# Redesigning an antibody Fv against ribosome hibernation promoting factor

The target was ribosome hibernation promoting factor from unclassified Candidatus Aminicenantes.

Target sequence (its residues carry no prefix): MEVKFTSRGADLPAKAKDYCQRRIKTLEKKLKSLMEINVVYNSEKYRHRVELKVRWKGGLVTVEAENEDLLTSFGEAFDQLEKRLRKEKEKQREKKRRASKGKERPVSETQEFPPAPKRVIPSHDFSLKPMDLEEAIFQMESKRRDVFLFFNQTNGRWNVVYRRRDGHFGLINPE

Starting Fv (heavy chain H: and light chain L:, each numbered sequentially): VH: EVQLVESGGGLVQPGKSLKLSCEASGFDFEDYSMHWVRQAPGRGLESVAYIGQDPSDTKYADAVKGRFTVSRDNAKNLLFLQMNILKSEDTAMYYCARAGLGLDYWGQGTMVTVSS VL: DIQMTQSPSSLPASLGDRVTINCQASQDIGKFLNWYQQKPGKAPKLLIYYASKLADGVPSRFSGSGSGRDSSFTISSLESEDIGSYYCQQDFTYPVTFGPGTKLEIK

Every structure and binding outcome described here was computed rather than measured.

## 1. H:Asp31→Ile

In CDR-H1, H:Asp31 rested against the target's Lys25 and formed a salt bridge with Lys29. With isoleucine in its place, the binder was predicted to outbind the starting design by a wide margin, and this mutant became the baseline.

H:Ile31 gave up the salt bridge and packed against both Arg22 and Lys25. Arginine and lysine have long hydrocarbon stems beneath their charged tips, and covering those stems was probably worth more than an exposed ion pair.

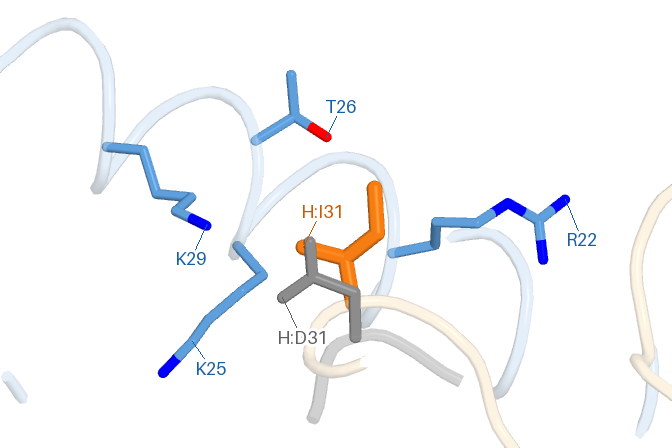
H:Asp31→Ile, with the old side chain in gray, the new one in orange, and target residues Arg22, Lys25, Thr26 and Lys29 in blue. Here and below, any dashes link polar atoms that lie close in one sampled model; the discussion ignores those that don't recur across predictions.

## 2. L:Tyr50→Val and L:Tyr94→Gly

L:Tyr50 in CDR-L2 lay against Asp69 and Leu71, hydrogen bonding to Asp69 and the backbone of Leu70 and Leu71. L:Tyr94 in CDR-L3 covered Ala14. In this mutant, the modelled interaction was disfavoured, so the baseline stood.

Both smaller residues only grazed the target. New contacts from L:Phe32, L:Asn34 and L:Lys53 did not compensate. Losing the ring and hydroxyl of L:Tyr50 was a plausible cause, though the glycine may have contributed.

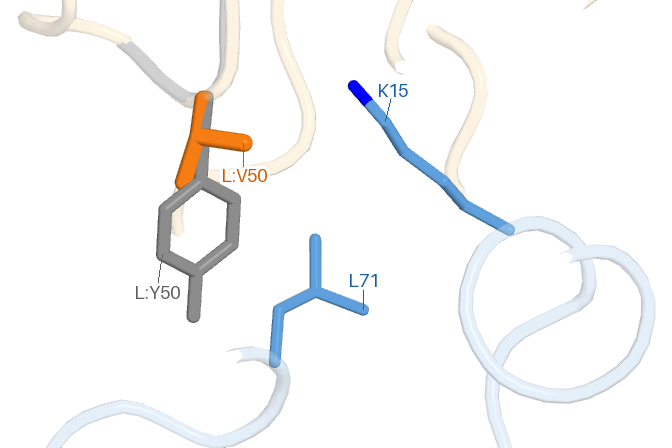
L:Tyr50→Val near Lys15 and Leu71, with the old binder laid onto the new pose.

## 3. H:Ile31→Leu, L:Phe92→Leu and L:Tyr94→Gly

H:Ile31 touched Arg22 and Lys25. In CDR-L3, L:Phe92 sat on Pro13 and shared a backbone hydrogen bond with Ala14, which L:Tyr94 also contacted. These substitutions left a far weaker predicted binder and were dropped.

H:Leu31 kept the same partners, but CDR-L3 largely let go of Pro13 and Ala14, and the backbone bond between L:Asp91 and Lys15 disappeared. That pointed to a loosened light-chain loop, without singling out one substitution.

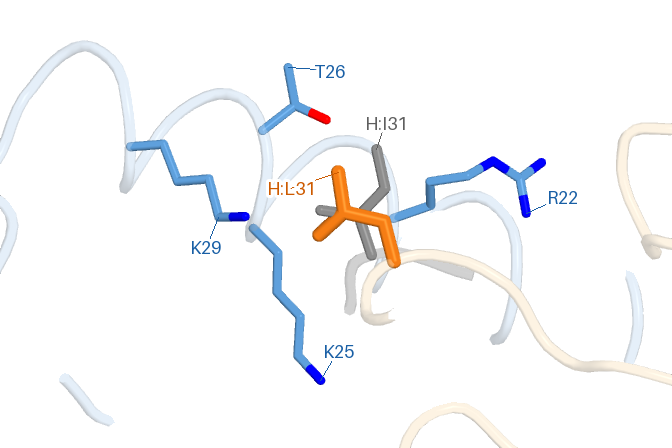
H:Ile31→Leu beside Arg22, Lys25, Thr26 and Lys29.

## 4. H:Gln53→Leu and H:Ala99→Trp

H:Gln53 in CDR-H2 leaned on Gln21 and hydrogen bonded to its backbone, while the backbone of H:Ala99 in CDR-H3 bonded to Arg22. The predicted call was enhanced binding, and both substitutions joined the baseline.

H:Leu53 packed against Gln21 and Lys25. H:Trp99 kept the bond to Arg22 and spread its ring over Ala14, Lys15 and Asp18. Burying more of the target helix probably helped, although each residue's share was unknown.

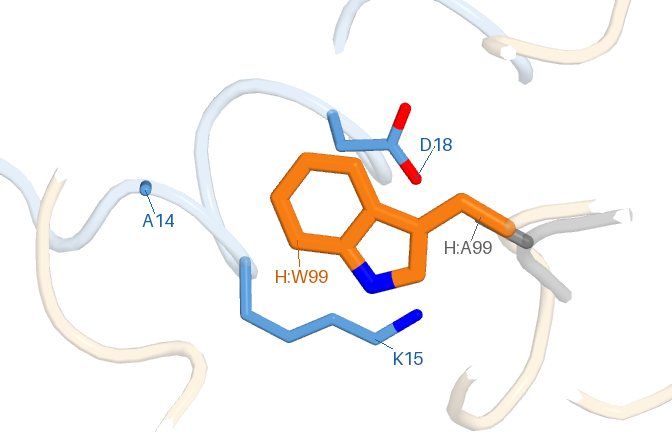
H:Ala99→Trp beside Ala14, Lys15 and Asp18.

## 5. L:Ser52→Lys

L:Ser52 in CDR-L2 had no lasting contact with the target. With lysine included, the binder was expected to track the baseline closely, and the substitution was not kept. The lysine found no partner either, which likely explained the indifference.

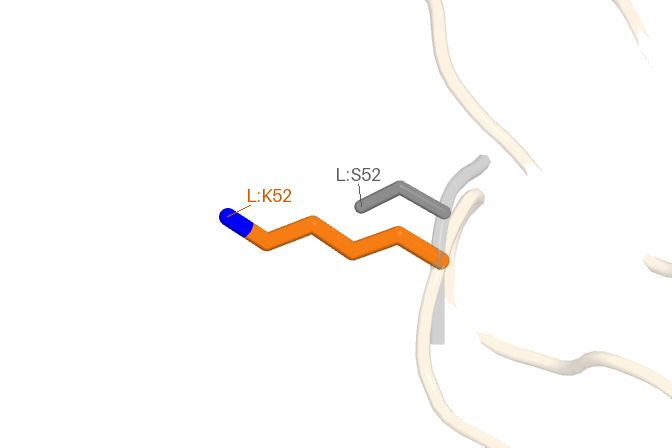
L:Ser52→Lys, with no target residue close enough to draw.

## 6. L:Phe92→Tyr

L:Phe92 met Pro13 with its ring and Ala14 with its backbone. With tyrosine there, the computed interaction was essentially unaffected, and phenylalanine stayed. The contacts survived, suggesting that either ring suited the proline and that the hydroxyl added little.

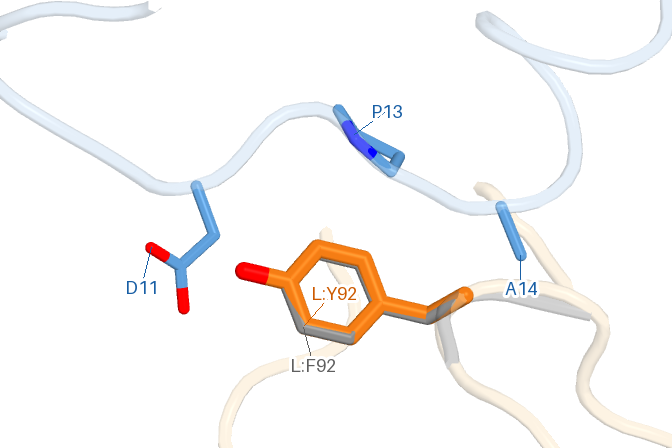
L:Phe92→Tyr near Asp11, Pro13 and Ala14.

## 7. L:Ser52→Lys and L:Tyr94→Ala

L:Ser52 stood clear of the target, whereas L:Tyr94 rested on Ala14. The pair left a binder predicted to be about as good as the baseline, which was retained.

L:Lys52 again made no regular contact, and L:Ala94 only brushed Ala14. Since the lysine alone had been neutral, the tyrosine ring appeared dispensable. If glycine had done harm here in mutants 2 and 3, its flexibility was a likelier reason than its size.

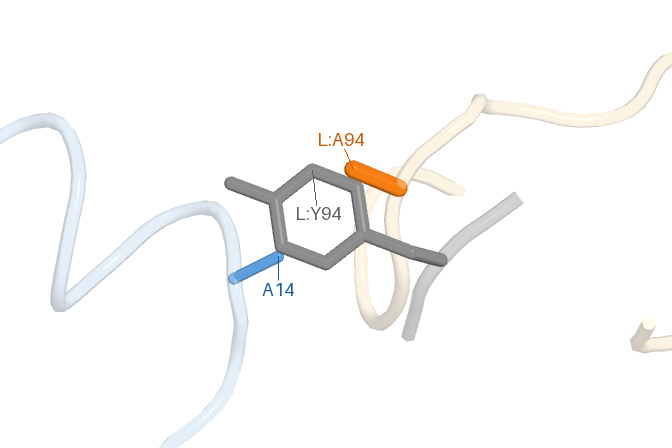
L:Tyr94→Ala near Ala14, with the old binder laid onto the new pose.

## 8. H:Ile31→Asp and H:Gly100→Arg

H:Ile31 covered Arg22 and Lys25, and the backbone of H:Gly100 in CDR-H3 hydrogen bonded to Lys15. The predicted call was greatly reduced binding, and the mutant was discarded.

The Fv could not be placed reliably, so there were no new contacts to read. Restoring aspartate undid the substitution favoured in mutant 1, and arginine may also have brought unwelcome bulk and positive charge near Lys15.

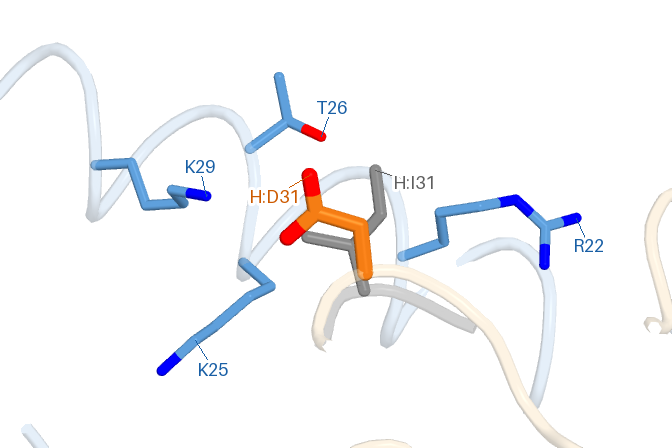
H:Ile31→Asp near Arg22, Lys25, Thr26 and Lys29, with the mutant laid onto the earlier design's pose.

## 9. H:Trp99→Phe, L:Phe92→Ile and L:Tyr94→Val

H:Trp99 spanned Ala14, Lys15 and Asp18, while L:Phe92 and L:Tyr94 lay against Pro13 and Ala14, respectively. These substitutions made the Fv a weaker predicted binder and were not adopted.

The light-chain replacements kept their contacts, and L:Asp91 gained a salt bridge to Lys15. However, H:Phe99 no longer packed against Ala14, and H:Gly100 lost its bond to Lys15. A poorer CDR-H3 fit seemed likely, though the smaller ring was never tested alone.

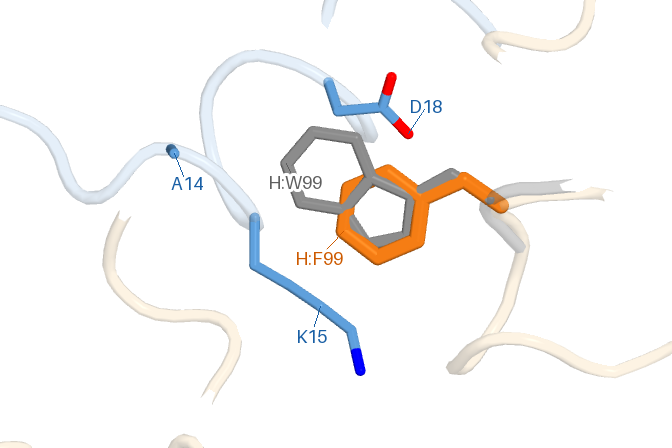
H:Trp99→Phe beside Ala14, Lys15 and Asp18.

## 10. L:Thr93→Ser

L:Thr93 in CDR-L3 made only glancing contact with Ala14. With serine present, predicted binding stayed close to the baseline, so threonine remained. Serine's contact was just as faint, implying that the lost methyl group had done little.

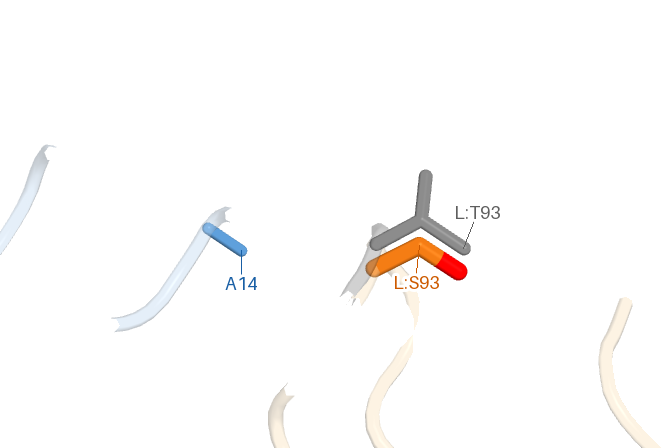
L:Thr93→Ser near Ala14.

## 11. H:Ser33→Pro

H:Ser33 in CDR-H1 hydrogen bonded to Asp18. In the proline mutant, the modelled interaction was strongly disfavoured, and the baseline held.

No trustworthy bound arrangement emerged. Proline has neither a hydroxyl nor a backbone NH to offer a carboxylate, and it restricts the backbone, so either a lost bond or a distorted loop could have been responsible.

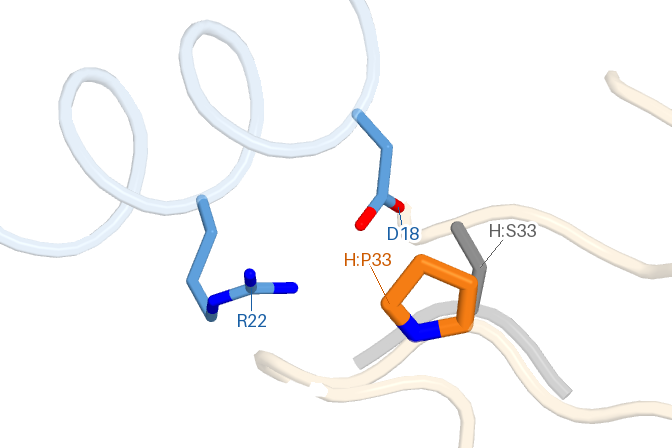
H:Ser33→Pro near Asp18 and Arg22, with the mutant laid onto the earlier design's pose.

## 12. H:Asp28→Gln and H:Tyr32→Gln

Also in CDR-H1, H:Asp28 formed a salt bridge with Lys29, and H:Tyr32 lay against Arg22. The glutamines left a much weaker predicted binder and were rejected.

Each scarcely reached the old partner. Arg22 also lost its packing with H:Ile31 and its bond to the H:Trp99 backbone, so the charge, the ring or both probably helped seat neighbouring residues on the helix.

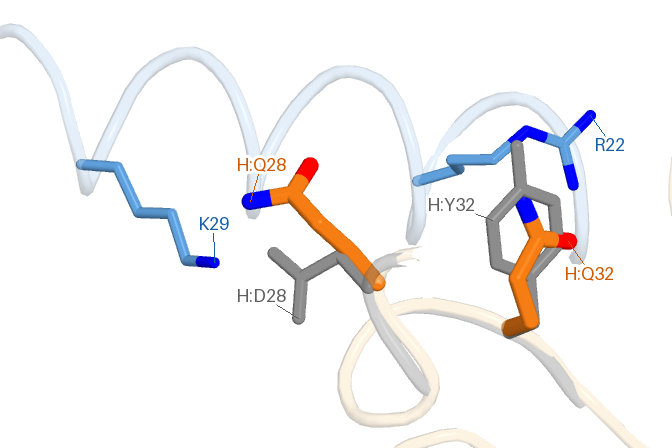
H:Asp28→Gln and H:Tyr32→Gln near Arg22 and Lys29, with the old binder laid onto the new pose.

## 13. L:Lys31→Leu, L:Tyr94→Ala and L:Pro95→Leu

L:Lys31 in CDR-L1 made a salt bridge with Asp69. In CDR-L3, L:Tyr94 touched Ala14 and L:Pro95 had no consistent target partner. Here the prediction called for enhanced binding, and all three substitutions entered the baseline.

The Fv shifted on the target. L:Leu31 and L:Ala94 only skimmed Asp69 and Ala14, respectively, and L:Leu95 still lacked a partner, so these contacts did not explain the gain. Replacing the proline may have let the loop settle differently, but that remained a guess.

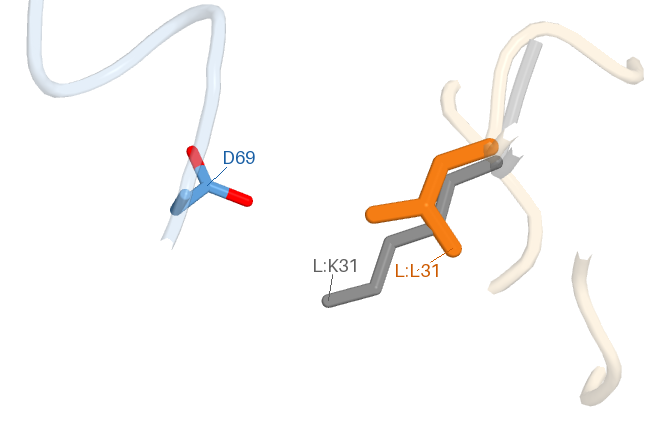
L:Lys31→Leu near Asp69, with the old binder laid onto the new pose.

## 14. L:Gly30→Leu

L:Gly30 in CDR-L1 made no persistent target contact. With leucine included, the binder was computed to roughly match the baseline, and glycine was kept.

The leucine lightly touched Pro13 and Leu70, while L:Phe32 lost its packing against Leu70 and L:Asp91 its backbone bond to Lys15. Small gains and losses may have cancelled.

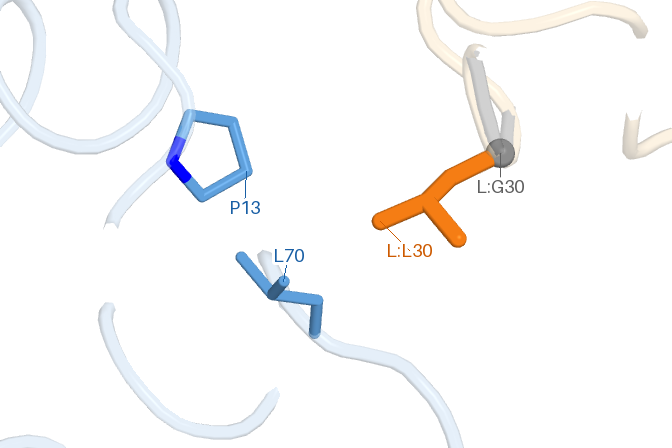
L:Gly30→Leu near Pro13 and Leu70, with the old binder laid onto the new pose.

## 15. H:Ile31→Asn, L:Phe32→Arg and L:Tyr50→Asp

H:Ile31 lay across Arg22 and Lys25. L:Phe32 in CDR-L1 nestled among Pro13, Lys15, Leu70 and Leu71, and L:Tyr50 held Asp69 and Leu71 through packing and hydrogen bonds. In this mutant, the predicted interaction was disfavoured, leaving the baseline unchanged.

H:Asn31 kept Lys25 and bonded to Lys29 but lost Arg22, while L:Arg32 lost Leu70. L:Asp50 formed a salt bridge with Lys15 but sat near the like-charged Asp69. Further salt bridges appeared at L:Lys53 and L:Asp91, yet lost packing and charge repulsion apparently outweighed them.

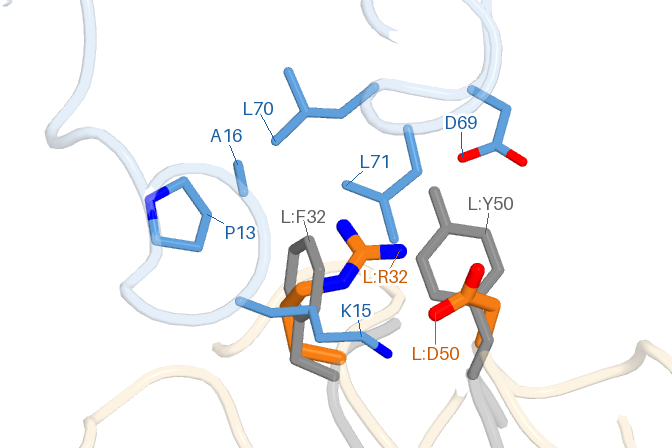
L:Phe32→Arg and L:Tyr50→Asp among Pro13, Lys15, Ala16, Asp69, Leu70 and Leu71.

## The final design and what the target wants

The best design was mutant 13, carrying H:Asp31→Ile, H:Gln53→Leu, H:Ala99→Trp, L:Lys31→Leu, L:Tyr94→Ala and L:Pro95→Leu. Its interface was modelled with confidence, and it was predicted to bind far better than the starting Fv.

Final sequence: VH: EVQLVESGGGLVQPGKSLKLSCEASGFDFEIYSMHWVRQAPGRGLESVAYIGLDPSDTKYADAVKGRFTVSRDNAKNLLFLQMNILKSEDTAMYYCARWGLGLDYWGQGTMVTVSS VL: DIQMTQSPSSLPASLGDRVTINCQASQDIGLFLNWYQQKPGKAPKLLIYYASKLADGVPSRFSGSGSGRDSSFTISSLESEDIGSYYCQQDFTALVTFGPGTKLEIK

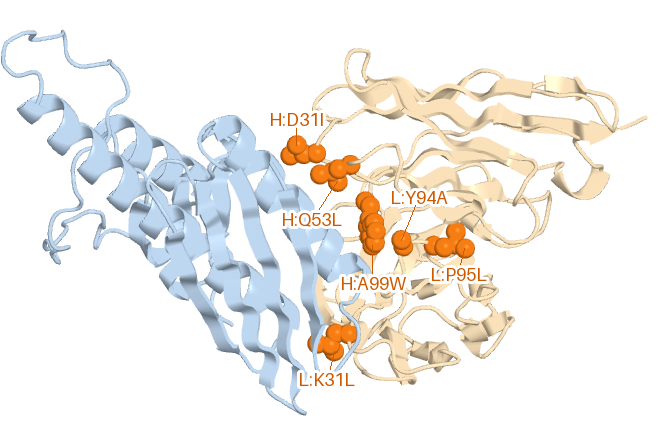
The final complex, with the target in pale blue, the binder in pale orange, and side chains that differ from the start as orange spheres.

Along the target helix from Ala14 to Lys29, the predictions favoured hydrophobic cover despite the many charges. The clearest case was isoleucine at H:31, over Arg22 and Lys25, while leucine at H:53 and tryptophan at H:99 helped as a pair. Around them, the favoured designs kept a hydrogen-bonding serine at H:33 for Asp18, an acid at H:28 for Lys29, an aromatic at H:32 for Arg22, and backbone bonds to Lys15 from H:Gly100, H:Leu101 and L:Asp91.

At the target's loops, the predictions favoured aromatics: phenylalanine at L:32 among Pro13, Leu70 and Leu71, tyrosine at L:50 against Asp69 and Leu71, and either ring at L:92 over Pro13. Positions L:30, L:52 and L:93 tolerated the substitutions tried, and L:94 accepted alanine.

The predictions argued against proline at H:33 and aspartate at H:31. Arginine at H:100 and glycine at L:94 were also suspect, though tested only alongside other substitutions. More broadly, they gave no reward for trading away the central packing contacts to gain salt bridges.